Target: the DUF4839 domain-containing protein from Streptococcus suis, sequence MTPDNPDFTYILSNPDEAKAKEFFEKYKGVIVEFDGHVAHVMPHGSYDTRFDYLIEGGDWVDENTSNYFGEPMKFENVNFYDLKLVEDTDSVQLGQNLHIKARITGVAKLGQLIFLEPVELRSR
Binder, a 76-residue minibinder, starting sequence: MKTATVKFTINGEEHELTLTYKNPKGVRVLFEESEEGEAMIAIYIYIKEPVYVFFEGSDEEAKELKRKVLEAVRSN
Every structure and every effect on binding described here comes from computation; nothing has been measured at the bench.

Round 1 makes two swaps in the starting binder, the first parent: Asn23 to Ser, in a loop, and Lys66 to Glu, in helix 1. The Asn23 to Ser and Lys66 to Glu pair is predicted to compromise affinity for the target severely. In the parent, the binder's Lys66 forms a salt bridge with the target's Glu71 and a hydrogen bond to its Gln112, while Asn23 only grazes Asn64 and Thr65. The new complex is not modelled reliably enough to read contacts from it. A likely factor is charge, since Glu66 would bring an acid towards the acidic Glu71, but the pair cannot be separated. The parent stays.

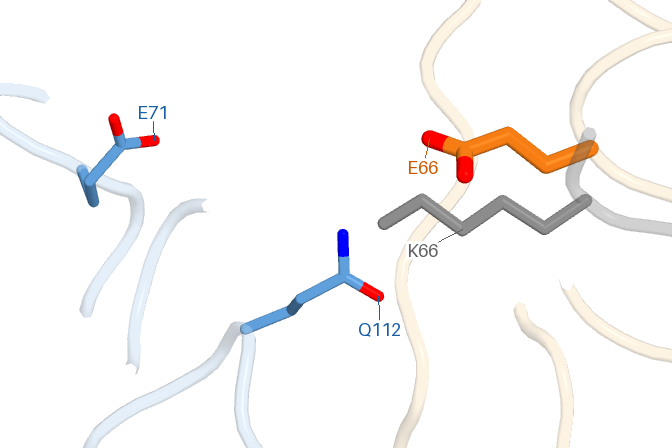
Close-up of Lys66 to Glu with the target's Glu71 and Gln112; the old side chain is gray, the new one orange and the target's residues blue. Here and below, any dashes link polar atoms that lie close in one sampled model; the text goes by what most predictions agree on, which may be fewer bonds.

Round 2 swaps two neighbours on strand 3: Arg28 to Val and Glu33 to Arg. Here's the takeaway for Arg28 to Val with Glu33 to Arg: predicted binding deteriorates badly. In the parent, Arg28 packs against the target's Glu56 and forms a salt bridge with it, and Glu33 lies at the edge of contact with Lys109. Again the modelled complex is too uncertain to give new contacts. Valine has no charge to offer Glu56, which probably hurts, though Arg33 beside a target lysine may hurt too. Neither swap is kept.

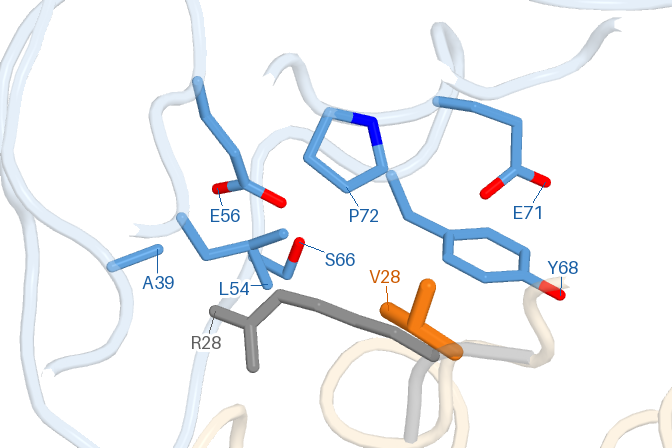
Close-up of Arg28 to Val, with the target's Ala39, Leu54, Glu56, Ser66, Tyr68, Glu71 and Pro72 drawn.

Round 3 makes one swap, Val73 to Ile, near the end of helix 1. On the matter of Val73 to Ile, predicted binding improves. Neither side chain has a steady contact with the target. Elsewhere the model even loses some: Ile47 gives up its backbone hydrogen bond to the target's His40 and its packing on Glu63, and Pro50 no longer packs on His40. The contacts therefore don't explain the gain. Ile73 is carried forward in a new parent.

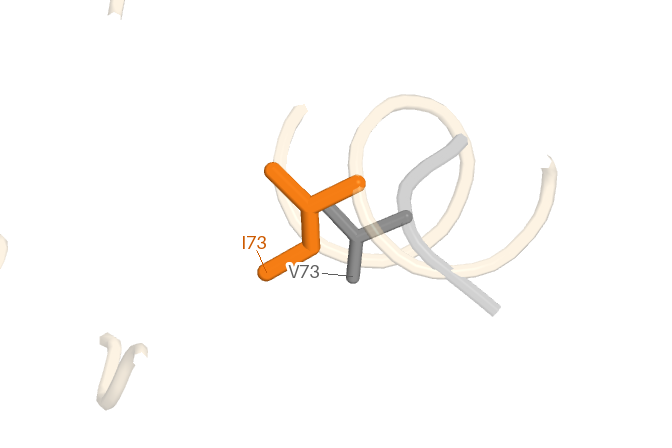
Close-up of Val73 to Ile, where no target residue is close enough to be drawn.

Round 4 swaps Glu13 to Val on strand 2. Once Glu13 to Val is made, the binder is expected to grip the target more loosely than the parent does. This position also has no steady target contact, before or after. Around it, Pro50 regains its packing on the target's His40, while Lys25 loses its packing on Thr65. That mixed exchange does not account for the result, and the cause stays open. Glu13 remains.

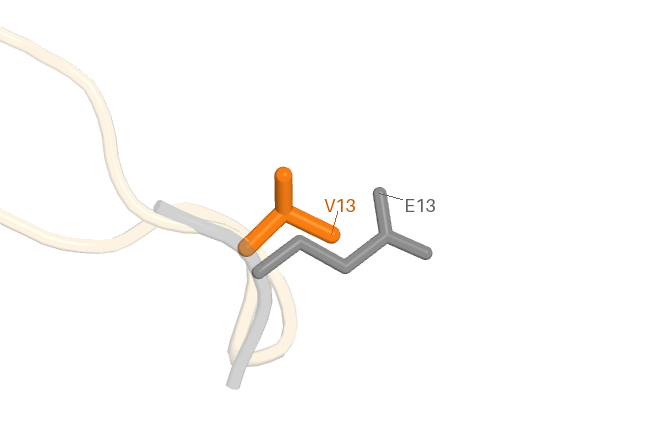
Close-up of Glu13 to Val, where no target residue is close enough to be drawn.

Round 5 pairs Gly26 to Arg, in a loop, with Lys63 to Ile, in helix 1. With Gly26 to Arg and Lys63 to Ile, the binder likely ranks above the parent as a predicted binder. Gly26 offers only a backbone-to-backbone hydrogen bond with the target's Asn64. Arg26 packs on Trp60, and its side chain hydrogen-bonds to Ser66 and to the backbone of Asp62, Glu63 and Thr65. Ile63 keeps the packing on Pro15 that Lys63 had, but not that on Leu110. The long, polar arginine plausibly helps by reaching so many partners, yet the pair is tested only together. Both swaps join the parent.

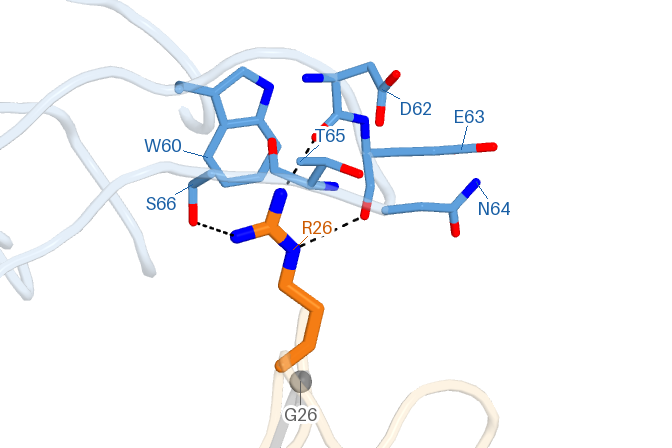
Close-up of Gly26 to Arg, with the target's Trp60, Asp62, Glu63, Asn64, Thr65 and Ser66 drawn.

Round 6 swaps Phe31 to Leu on strand 3. The Phe31 to Leu variant of the binder loses affinity, according to the prediction. Phe31 packs on the target's Pro15 and Leu110; Leu31 holds on to Leu110 alone. Nearby, Arg28 gains packing on Leu54 and Glu56, and Glu33 gains a hydrogen bond to the backbone of Lys109, but these do not rescue the design. The simplest inference is size: leucine is smaller than phenylalanine and covers less of this greasy patch. Phe31 stays.

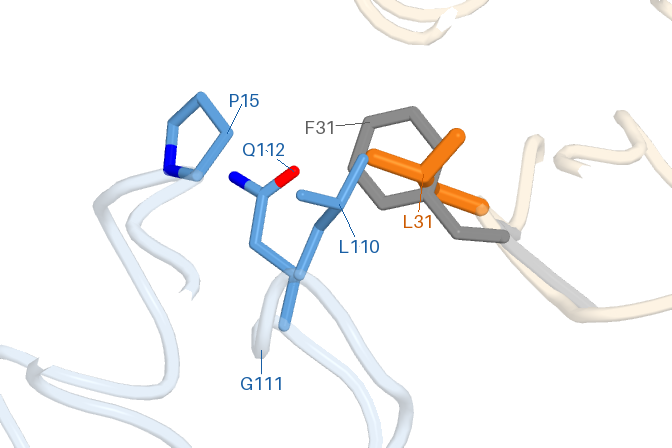
Close-up of Phe31 to Leu, with the target's Pro15, Leu110, Gly111 and Gln112 drawn.

Round 7 makes three swaps: Arg28 to Phe and Glu32 to Trp on strand 3, and Tyr46 to Asn in a loop. The Arg28 to Phe, Glu32 to Trp and Tyr46 to Asn set is predicted to compromise affinity for the target by a wide margin. Phe28 packs on the target's Ala39, Leu54, Glu56 and Pro72, but the salt bridge from Arg28 to Glu56 is gone. Trp32 packs on Leu113 and Phe115, but Glu32's salt bridge with Lys74 is gone. Asn46 has no steady contact, whereas Tyr46 packs on Trp60, Glu63 and Leu94. Trading charge for greasy surface probably costs more than it returns here, though no one swap can be blamed. The parent is unchanged.

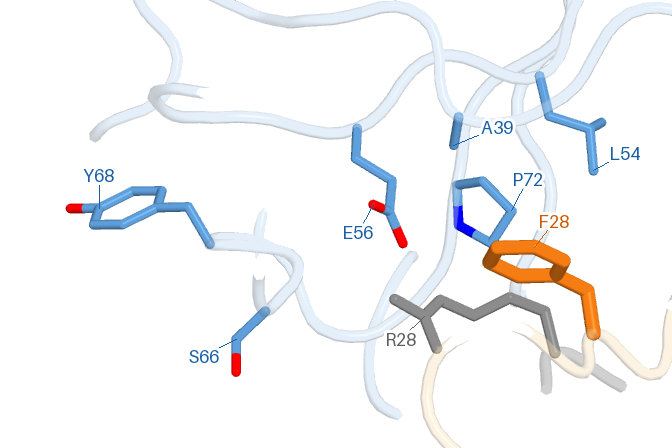
Close-up of Arg28 to Phe, with the target's Ala39, Leu54, Glu56, Ser66, Tyr68 and Pro72 drawn.

Round 8 swaps Asp59 to Tyr in helix 1. Here's the takeaway for Asp59 to Tyr: predicted binding deteriorates. Asp59 forms a salt bridge with the target's Lys109 and packs on Leu110, despite sitting near the like-charged Glu17. Tyr59 keeps the Leu110 packing and removes the awkward pairing with Glu17, but it has no charge for Lys109. Losing that salt bridge is the likely cost, even though Glu33 picks up new contacts with Lys109. Asp59 stays.

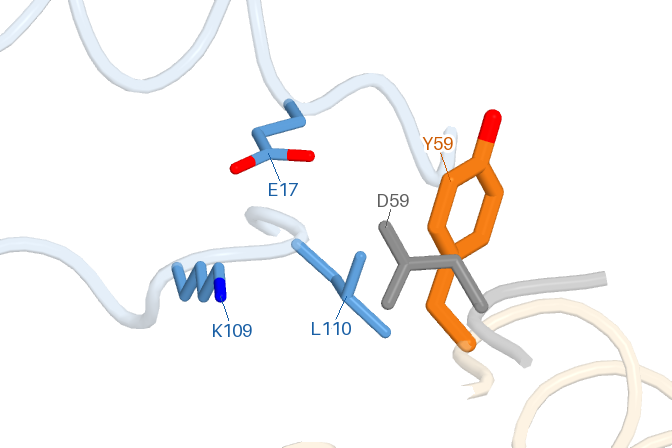
Close-up of Asp59 to Tyr, with the target's Glu17, Lys109 and Leu110 drawn.

Round 9 swaps Arg26 to Ala in the loop and Asp59 to Glu in helix 1. On the matter of Arg26 to Ala with Asp59 to Glu, predicted binding suffers. Ala26 packs only on the target's Glu63, so Arg26's contact with Trp60 and its whole set of hydrogen bonds disappear. Glu59 still packs on Leu110 and still sits near Glu17, but the salt bridge with Lys109 is missing. Alanine is too small and nonpolar to replace what arginine does, which is probably part of the loss; the share due to Glu59 is unknown. Neither swap is adopted.

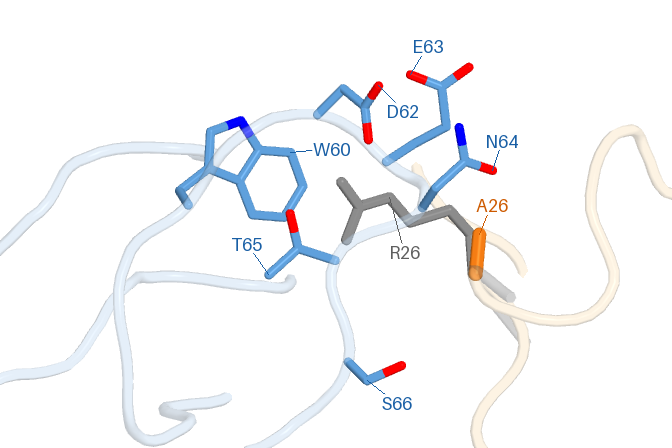
Close-up of Arg26 to Ala, with the target's Trp60, Asp62, Glu63, Asn64, Thr65 and Ser66 drawn.

Round 10 makes three swaps: Thr9 to Lys on strand 1, and Glu33 to Asp and Ser34 to Asp on strand 3. Once Thr9 to Lys, Glu33 to Asp and Ser34 to Asp are made, the binder is expected to grip the target more tightly than the parent does. Glu33 has no steady contact in this parent, while Asp33 packs on the target's Ala108 and Lys109 and hydrogen-bonds through its side chain to the backbone of Lys109. Lys9 and Asp34 touch nothing steadily. Elsewhere, Glu38 gains a salt bridge with Lys109, while Tyr46 loses its backbone hydrogen bond to His40. An acid near Lys109 is a sensible source of the gain, but the three swaps share the credit. All three enter the parent.

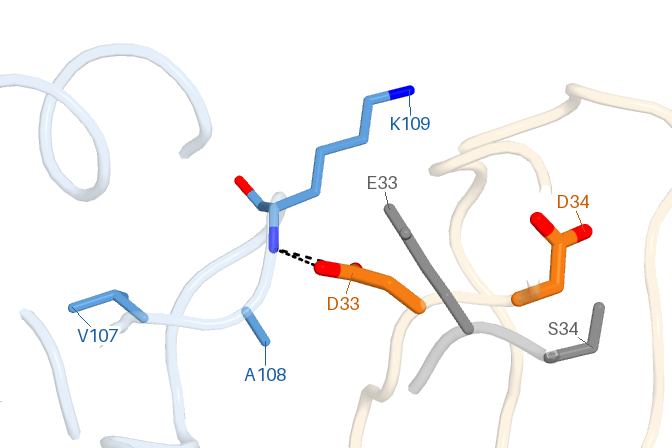
Close-up of Glu33 to Asp and Ser34 to Asp, with the target's Val107, Ala108 and Lys109 drawn.

Round 11 swaps Ile45 to Arg on strand 4, and Lys48 to Pro and Phe54 to Tyr in loops. With Ile45 to Arg, Lys48 to Pro and Phe54 to Tyr, the binder likely ranks far below the parent as a predicted binder. Only position 48 has a steady target contact to lose: the backbone hydrogen bond from Lys48 to His40, absent with Pro48. Phe31 also loses its packing on Pro15 and Gln112. Proline's rigid ring may suit this loop poorly, but the other two swaps could matter as much. The parent stands.

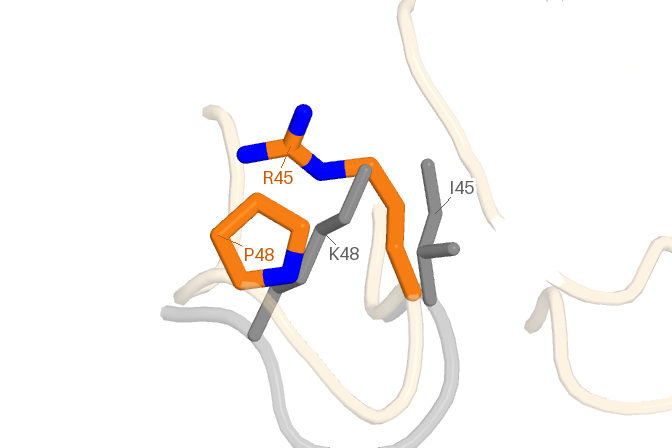
Close-up of Lys48 to Pro and Ile45 to Arg, where no target residue is close enough to be drawn.

Round 12 swaps two adjacent loop residues, Ile47 to Thr and Lys48 to Pro. The Ile47 to Thr and Lys48 to Pro variant of the binder loses affinity in the prediction. Ile47 packs on the target's Leu94, and Thr47 does not; Pro48 again lacks the backbone hydrogen bond to His40. Arg26 also shifts, dropping its bonds to the backbone of Asp62 and Glu63 and gaining one to that of Ala39. Threonine is more polar than isoleucine, a plausible handicap beside a leucine, though the pair cannot be split. Neither is kept.

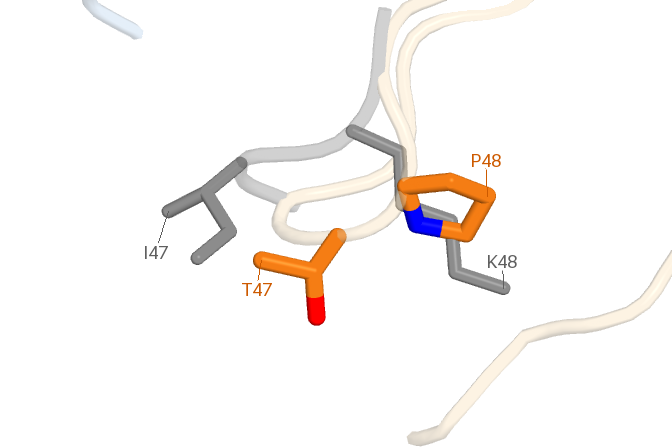
Close-up of Ile47 to Thr and Lys48 to Pro, with the old binder laid onto the new pose and no target residue close enough to be drawn.

Round 13 joins two loop swaps, Glu36 to Asp and Lys48 to Pro. The Glu36 to Asp and Lys48 to Pro pair is predicted to compromise affinity for the target. This time Pro48 keeps the backbone hydrogen bond to His40, so losing that bond cannot be the whole story of proline here. Position 36 has no steady contact either way. Arg26 loses its bonds to Ser66 and to the backbone of Asp62, which may be part of the cost. The parent is retained.

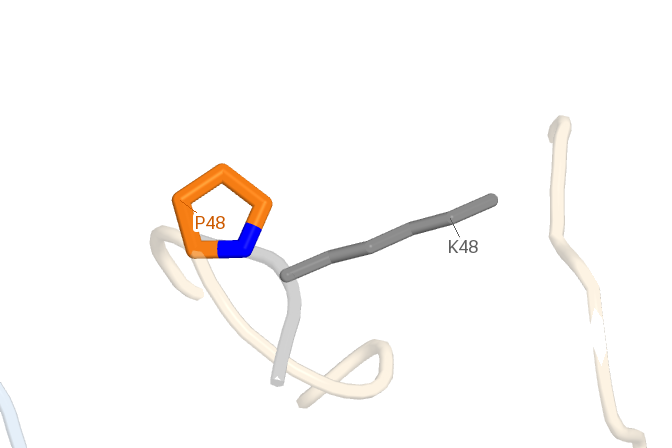
Close-up of Lys48 to Pro, where no target residue is close enough to be drawn.

Round 14 swaps Arg28 to Lys on strand 3, alone. Here's the takeaway for Arg28 to Lys: predicted binding deteriorates sharply. Lys28 keeps the salt bridge with the target's Glu56, but not the packing that Arg28 has on Tyr68 and Pro72. Arg26 also loses its bond to Ser66. A positive charge alone is evidently not enough in the model; arginine's larger, flatter end group probably matters for covering the neighbours of Glu56. Arg28 stays.

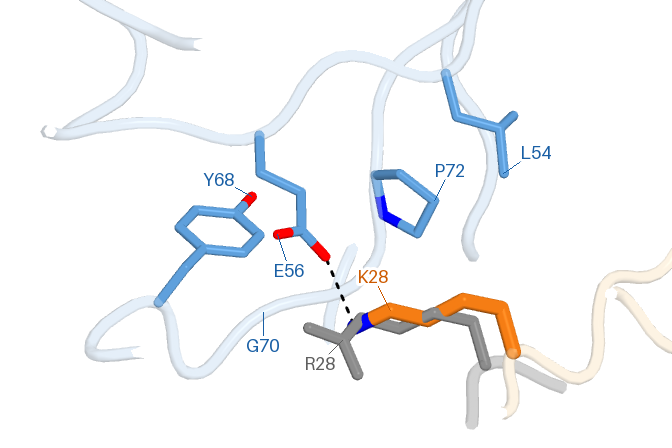
Close-up of Arg28 to Lys, with the target's Leu54, Glu56, Tyr68, Gly70 and Pro72 drawn.

Round 15 reverses two charges: Arg26 to Glu in the loop and Glu32 to Arg on strand 3. On the matter of Arg26 to Glu with Glu32 to Arg, predicted binding suffers. Glu26 makes only marginal contact with the target's Glu63 and Asn64, in place of Arg26's many bonds. Arg32 finds a salt bridge with Glu76 and packs on Leu113 and Phe115, but now sits near the like-charged Lys74. Both swaps put like charges near each other, a reasonable suspect for the loss. The parent keeps its original charges.

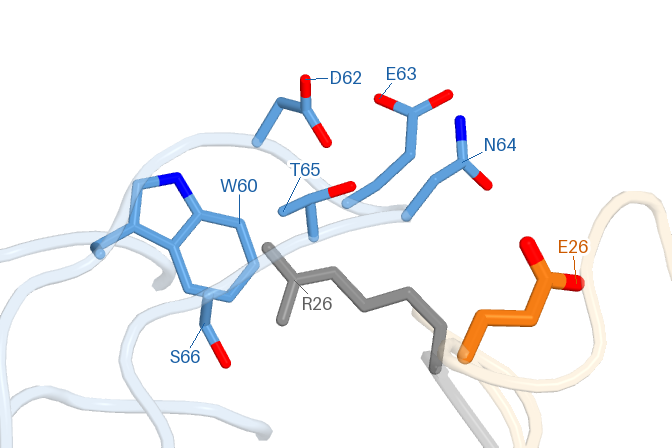
Close-up of Arg26 to Glu, with the target's Trp60, Asp62, Glu63, Asn64, Thr65 and Ser66 drawn.

Round 16 swaps Lys48 to Pro in the loop and Ser75 to Ala at the end of helix 1. Once Lys48 to Pro and Ser75 to Ala are made, the binder is expected to grip the target more loosely than the parent does. Pro48 has no steady contact, and position 75 has none before or after. Further off, Tyr44 loses its hydrogen bond to the target's Lys74, and Ile63 loses its packing on Leu110. Proline's stiffness is again a fair suspect, not a proven one. Both swaps are dropped.

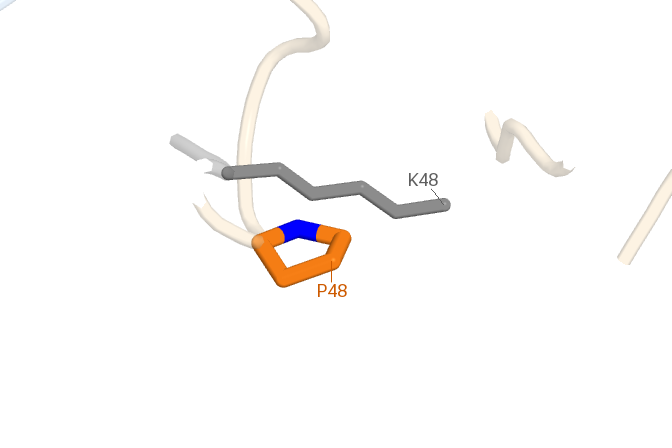
Close-up of Lys48 to Pro, where no target residue is close enough to be drawn.

Round 17 swaps Leu65 to Phe in helix 1. With Leu65 to Phe, the binder likely ranks alongside the parent as a predicted binder. Neither side chain has a steady contact with the target, which fits the flat result. The one change noted elsewhere is Glu32 coming near the like-charged Glu76. With no gain to justify it, the swap is not adopted.

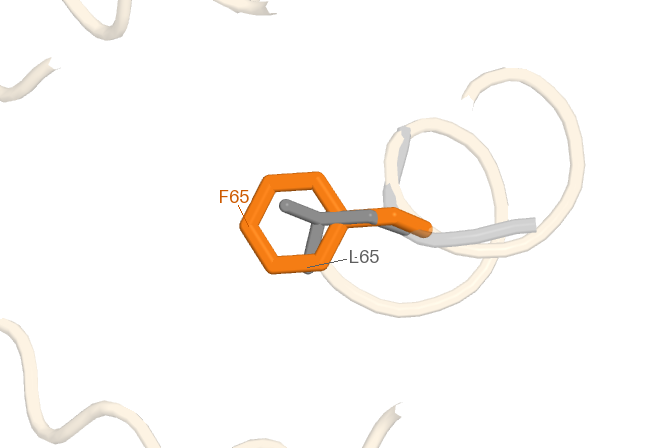
Close-up of Leu65 to Phe, where no target residue is close enough to be drawn.

Round 18 combines three loop swaps: Glu36 to Asp, Ile47 to Thr and Lys48 to Pro. The Glu36 to Asp, Ile47 to Thr and Lys48 to Pro variant of the binder loses affinity, the model suggests. Thr47 no longer packs on the target's Leu94, Pro48 lacks the backbone bond to His40, and Asp36 touches nothing steadily. Arg26 trades its bonds to the backbone of Asp62 and Glu63 for one to Ala39, as in round 12. The lost greasy contact at 47 probably contributes, but the three are not separated. The parent stays.

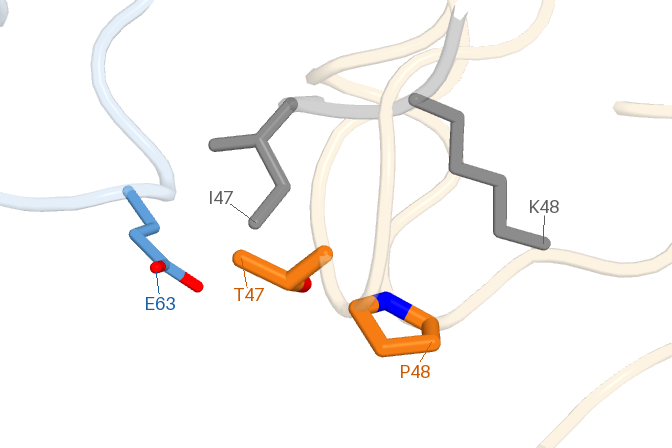
Close-up of Ile47 to Thr and Lys48 to Pro, with the old binder laid onto the new pose and the target's Glu63 drawn.

The best design is therefore the parent set in round 10, predicted to bind far better than the start. It carries Thr9 to Lys, Gly26 to Arg, Glu33 to Asp, Ser34 to Asp, Lys63 to Ile and Val73 to Ile.
Best design: MKTATVKFKINGEEHELTLTYKNPKRVRVLFEDDEEGEAMIAIYIYIKEPVYVFFEGSDEEAIELKRKVLEAIRSN

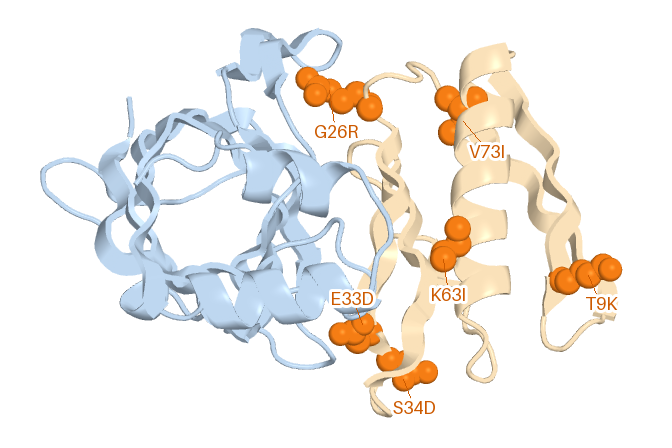
The whole final complex, with the target pale blue, the binder pale orange and the side chains that differ from the start shown as orange spheres.

What does this target want from a binder? The predictions favor matching its charges and covering the greasy surface between them. Position 28 is the clearest case: it wants arginine, for Glu56 together with Tyr68 and Pro72, and even lysine falls far short. Position 31 wants a large aromatic side chain over Pro15 and Leu110, since leucine alone is worse. Position 59 wants aspartate for Lys109; tyrosine alone loses, and glutamate loses in company with another swap.

Other preferences are less certain because the edits came together. Arginine at 26 seems to suit the stretch from Trp60 to Ser66, and both sets that replace it do worse. An acid at 33, with aspartate in the best design, suits Lys109, and glutamate at 32 suits Lys74. Lysine at 66 looks right near Glu71 and Gln112. Tyrosine at 46 and isoleucine at 47 appear worth keeping for their packing.

Avoid placing acids beside Glu63 or Glu71, or bases beside Lys74 or Lys109. Avoid proline at 48: every set containing it is predicted to do worse, although it is never tried alone. Finally, don't ignore positions that make no contact. Isoleucine at 73 helps and valine at 13 hurts, each on its own, for reasons the contacts don't reveal.